The target was the addiction module toxin RelE from the Patescibacteria group, or possibly one domain of it: MYKVSFYTFSGNVSPIEEYLNSIEESVRAKILTKIHYIKVFGLARDVPDLKKITNTPLWEVRILGKDNIRIFCISLPYKEVKVLHIFAKKKQKTPIKEIKLALSRYQEILARST

The starting design was a minibinder of 67 residues: MSEGESALERFLRRLKIFLEMARDMYRDFVRYMRRRARRGKSTPESRREKIRNFLRALREMFREMLA

The binder laid two helices against a mostly helical site. Target residues T33, H36, Y37, V40 and F41 offered a packing surface, flanked by acidic E25 and a loop carrying D46, V47, P48 and D49. All structures and effects described here were computed, and none was confirmed by experiment. Each trial changed binder residues in the reference, the best design up to that point.

Trial 1 combined M25Q and K41Y. M25 had rested against target T33, and K41 had formed a salt bridge with target D46. The variant ranked far lower than the start and had no reliable pose. Either the added polarity or the lost charge could have been responsible.

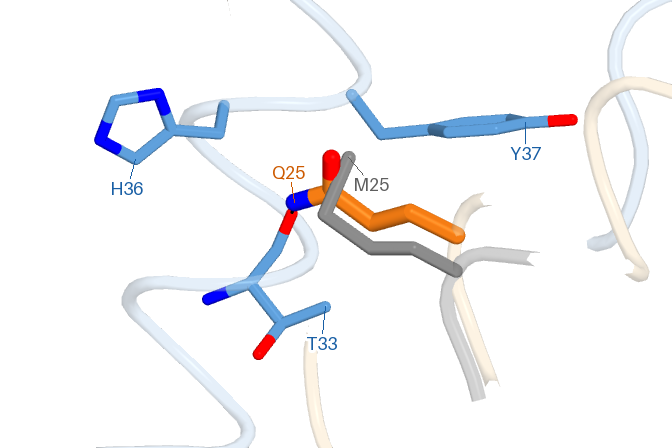
M25Q near target T33, H36 and Y37, with the old side chain gray, the new one orange and target residues blue. Here and below, any dashes link polar atoms that lie close in one sampled model; the text goes by what most predictions agree on, which may be fewer bonds.

Trial 2 introduced R31F and N53F. R31 had touched target P48 and paired with target D49, while N53 lay against target V40. The changes were predicted to destabilize the complex greatly, and the binder could not be placed with confidence. The lost salt bridge and the added bulk were both plausible causes.

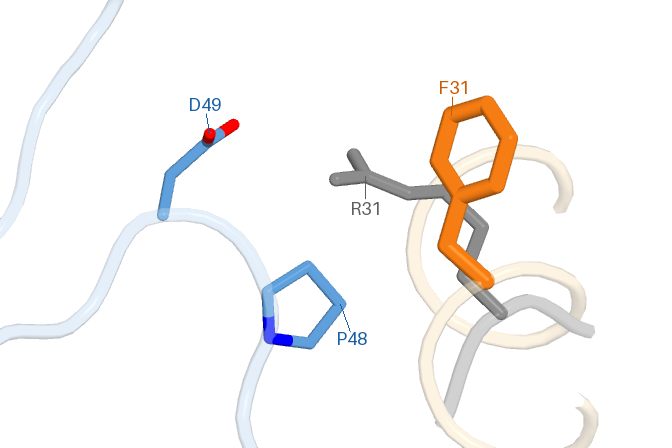
R31F beside target P48 and D49.

In trial 3, R56E reversed the charge of a side chain lying against target M1. The design ranked higher and became the reference. E56 still touched target M1, binder M25 gained target Y37, and binder E60 met target H36, although binder E64 lost its salt bridge to target K39. A negative charge may have better suited a helix running near that lysine.

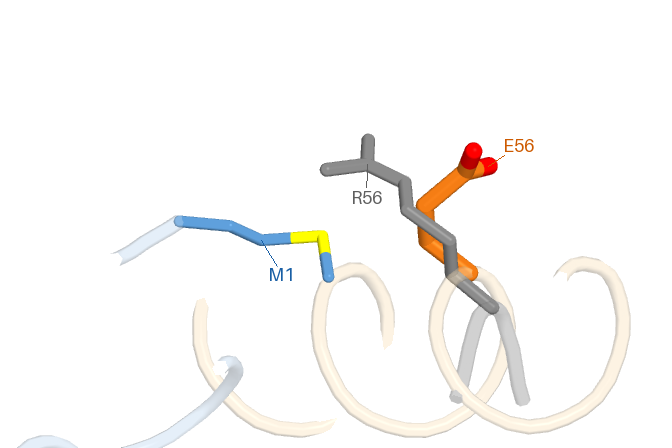
R56E beside target M1.

Trial 4 made M25Q alone, where the methionine now contacted target T33 and Y37. It ranked far lower, with no dependable pose. Glutamine is close to methionine in size, so the likely cost was burying a polar amide at a position suited to nonpolar packing.

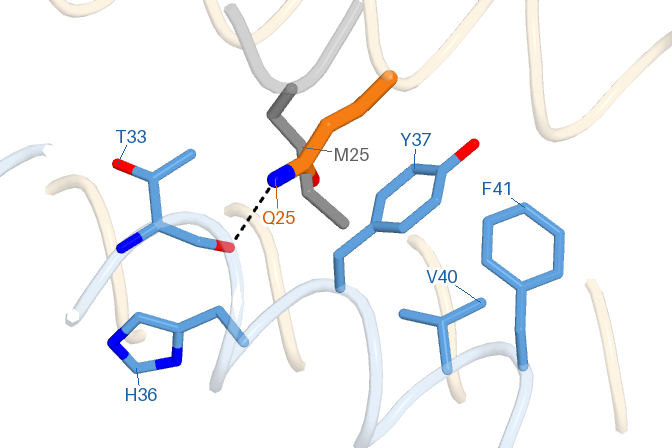
M25Q with target T33, H36, Y37, V40 and F41.

The change in trial 5 was R36K, at an arginine that both touched target D46 and formed a salt bridge with it. The ranking hardly moved, and the reference was retained. K36 had no lasting target contact and binder R31 lost its bridge to target D49, but binder K50 gained a hydrogen bond to the backbone of target V40. The arginine's bridge appeared dispensable.

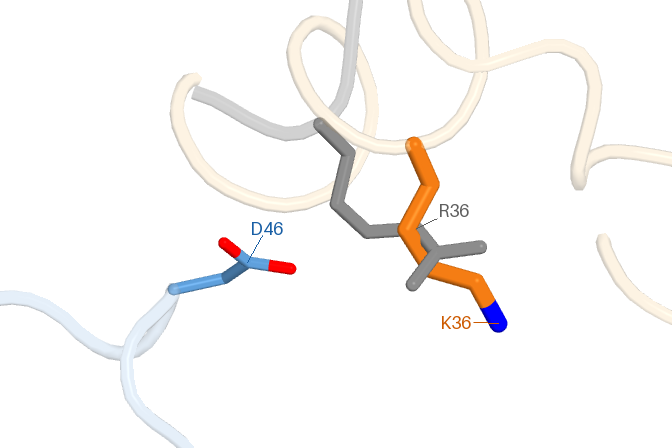
R36K beside target D46.

Trial 6 paired S2K with K50T. S2 had made no consistent contact, whereas K50 leaned on target F41. The pair was predicted to stabilize the complex and was carried forward. K2 remained unengaged, T50 kept the contact with target F41, and binder N53 reached target M1. A compact threonine may have fitted the ring better than a flexible lysine, though neither change was tested alone.

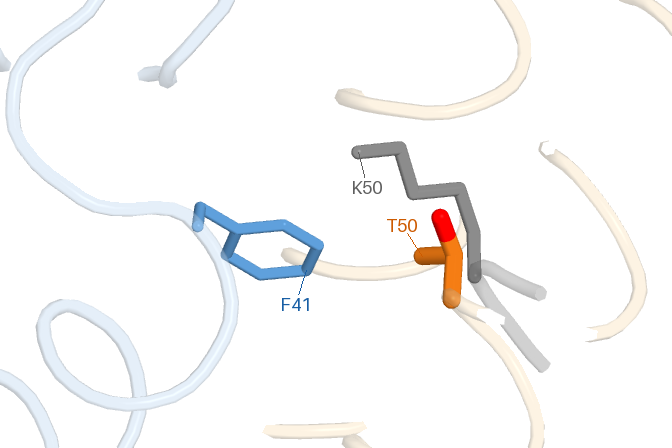
K50T beside target F41.

Trial 7 tested M25F, replacing a methionine that by then touched target T33, H36 and Y37. Predicted stability was essentially unchanged, so methionine stayed. The phenylalanine met the same residues, suggesting that this surface had room for an aromatic ring.

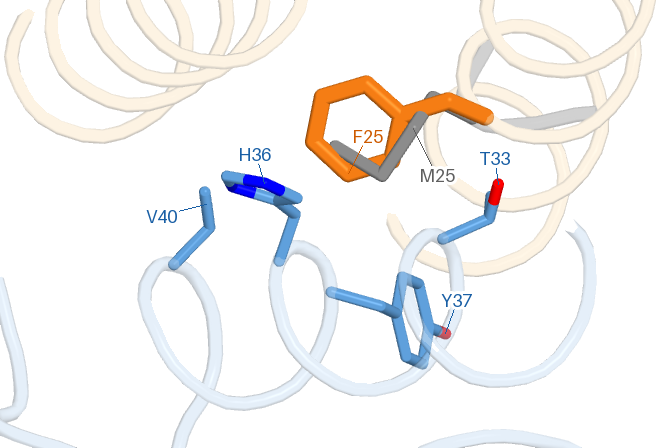
M25F with target T33, H36, Y37 and V40.

Trial 8 brought together R13Y, F54Y and E64Y. R13 had formed a salt bridge with target E25, F54 had grazed target V40, and E64 had hydrogen-bonded to target H36. The design ranked far lower and yielded no trustworthy pose. Disrupted polar contacts could explain this, as could a poorly accommodated hydroxyl at binder position 54.

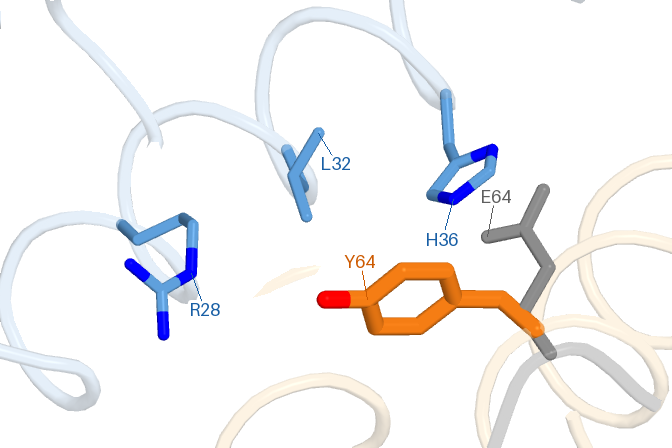
E64Y with target R28, L32 and H36.

In trial 9, E60P replaced a glutamate that lay against target H36 and paired with target K39. This was predicted to destabilize the complex. P60 made no steady contact, binder E56 left target M1, and binder E64 lost its hydrogen bond to target H36. Proline cannot donate a backbone hydrogen bond, and the losses a turn away on either side suggested a disturbed helix.

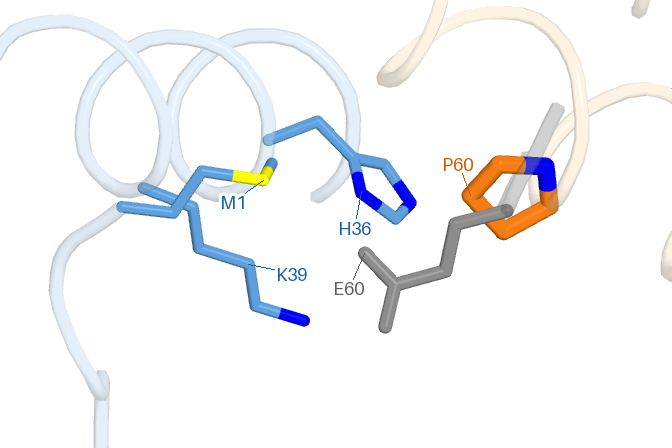
E60P with target M1, H36 and K39.

Trial 10 made the single change R13E at the arginine paired with target E25. The variant ranked far below the reference, and its placement was uncertain. Repulsion between two acids had probably replaced an attraction, and loss of the same bridge may have contributed in trial 8.

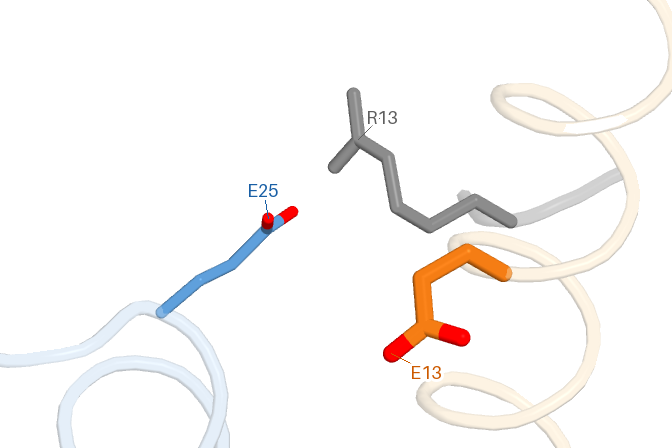
R13E beside target E25.

Trial 11 combined M25F, F29Y and R39L. M25 had contacted target T33, H36 and Y37, F29 had touched target F41, and R39 had packed and paired with target D46. Ranking higher, this design became the reference. The new side chains kept those packing partners, though leucine could form no salt bridge and binder Y32, R35 and R36 lost some contact with the target loop. The contacts did not explain the gain. Since M25F alone had been neutral, the benefit presumably involved one or both of the other changes.

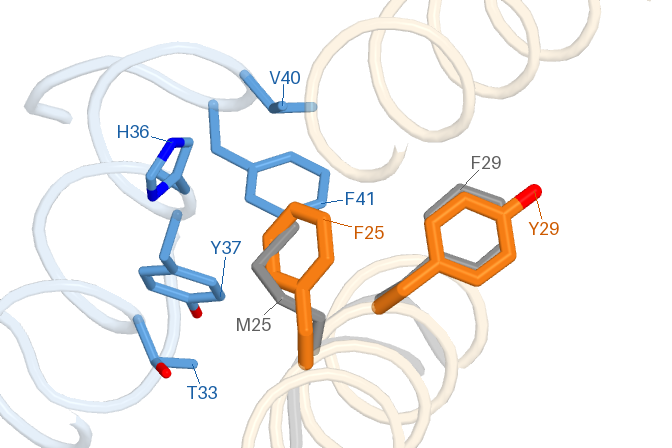
M25F and F29Y with target T33, H36, Y37, V40 and F41.

Trial 12 comprised F25Y, Y32A and N53A. F25 had sat against target T33, H36 and Y37, Y32 against target F41, V47 and P48, and N53 against target M1 and V40. Together the changes were predicted to destabilize the complex. Y25 and A53 kept their predecessors' partners, while A32 touched target Y37, F41 and P48 but not V47. The alanines may have packed less fully, or the new hydroxyl may have been costly to bury.

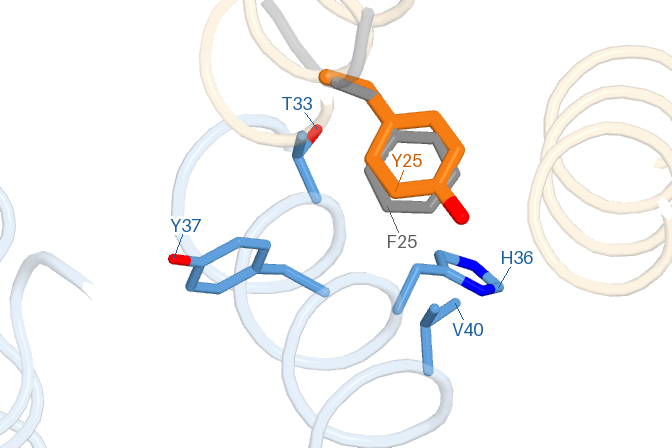
F25Y with target T33, H36, Y37 and V40.

In trial 13, R36Q replaced an arginine that formed a salt bridge with target D46. The design ranked higher and was adopted as the reference. Q36 hydrogen-bonded to the same aspartate. With binder R35 and K41 already nearby, a neutral donor may have kept the contact while easing the crowding of positive charge, which lysine in trial 5 could not do.

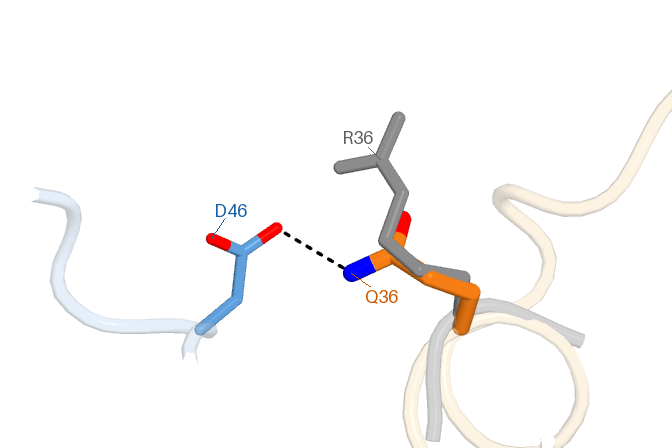
R36Q beside target D46.

Trial 14 joined F25A, N53F and E60S. F25 had covered target T33, H36 and Y37, N53 had touched target M1 and V40, and E60 had paired with target K39. The result ranked lower. A25 only brushed target T33, F53 retained only target V40, and S60 skimmed target H36 without a salt bridge. Thinner central packing and the missing charge pair were likely, but inseparable, contributors.

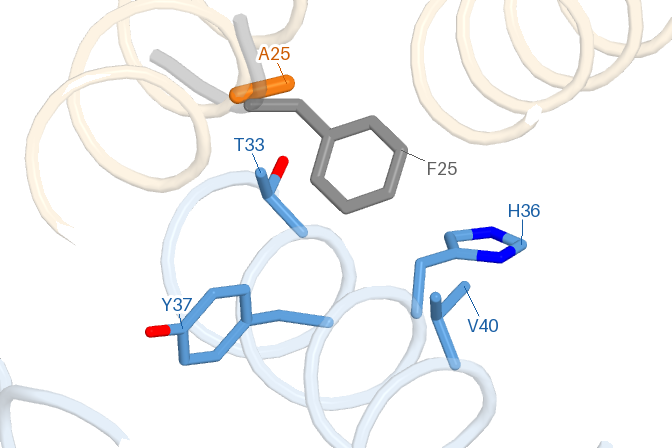
F25A with target T33, H36, Y37 and V40.

Trial 15 introduced Y32I and M61Y, where Y32 had spanned target F41, V47 and P48 and M61 had rested on target H36. A large destabilization was predicted, and no convincing pose emerged. Branched isoleucine may have been a poor substitute for a flat ring, or the new tyrosine may have crowded the target histidine.

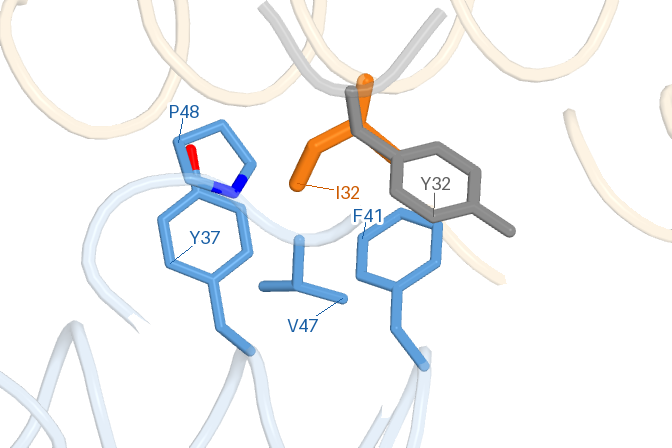
Y32I with target Y37, F41, V47 and P48.

Trial 16 made R35H and E64S. R35 had lain along target D46 and P48, and E64 had hydrogen-bonded to target H36. The variant ranked below the reference. H35 touched target D46 and hydrogen-bonded to its backbone, but S64 found no steady partner. Binder Y32 also lost target V47 and P48, and binder Q36 lost its hydrogen bond, so the shorter side chains may have loosened both helices' contacts.

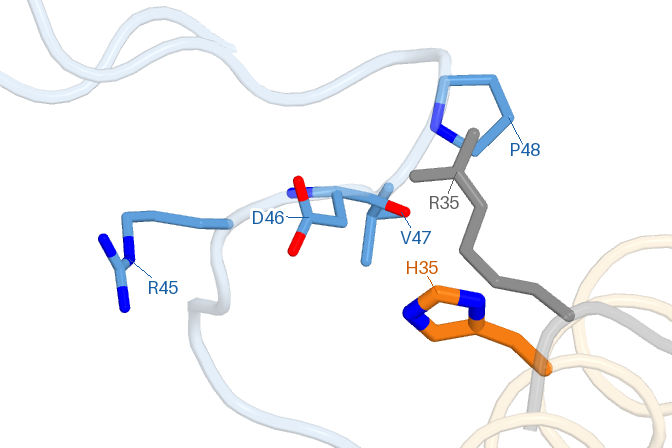
R35H with target R45, D46, V47 and P48.

Trial 17 tested F25L at the ring lying against target T33, H36 and Y37. It ranked about level with the reference, and phenylalanine was kept. L25 retained only target Y37, while binder Y29 regained contact with target F41. A sizeable nonpolar side chain seemed to be enough here, aromatic or not.

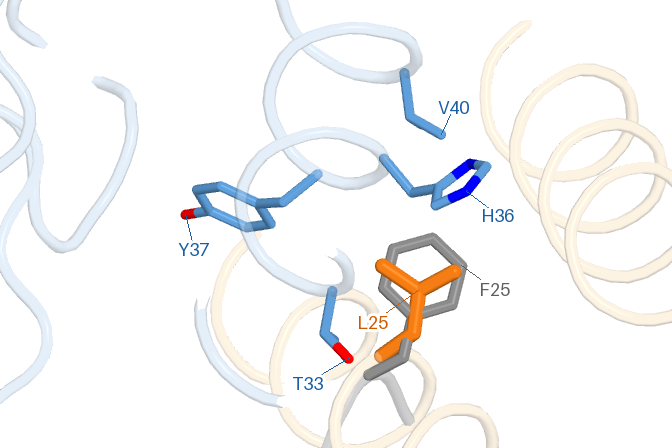
F25L with target T33, H36, Y37 and V40.

The best design came from trial 13, carried S2K, M25F, F29Y, R36Q, R39L, K50T and R56E, and ranked far higher than the start, with a confidently predicted interface: MKEGESALERFLRRLKIFLEMARDFYRDYVRYMRRQARLGKSTPESRRETIRNFLEALREMFREMLA

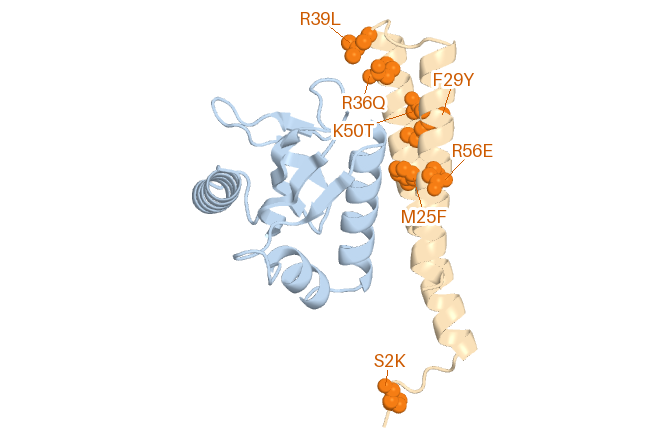
The final complex, with the target pale blue, the binder pale orange and side chains that differ from the start as orange spheres.

Against this target, the predictions most clearly favored a substantial nonpolar side chain at binder position 25, facing target T33, H36 and Y37, and an arginine at position 13, opposite target E25. Methionine, phenylalanine and leucine served about equally at 25. Single changes also favored glutamine over arginine at 36, beside target D46, and glutamate over arginine at 56, beside target M1. Combined changes gave less direct support for keeping binder Y32 against target F41, V47 and P48, binder R31 and R35 along the acidic loop, and binder E60, M61 and E64 around target H36 and K39. The predictions argued most directly against a polar amide at binder position 25, a negative charge at 13 and a proline within the helix at 60.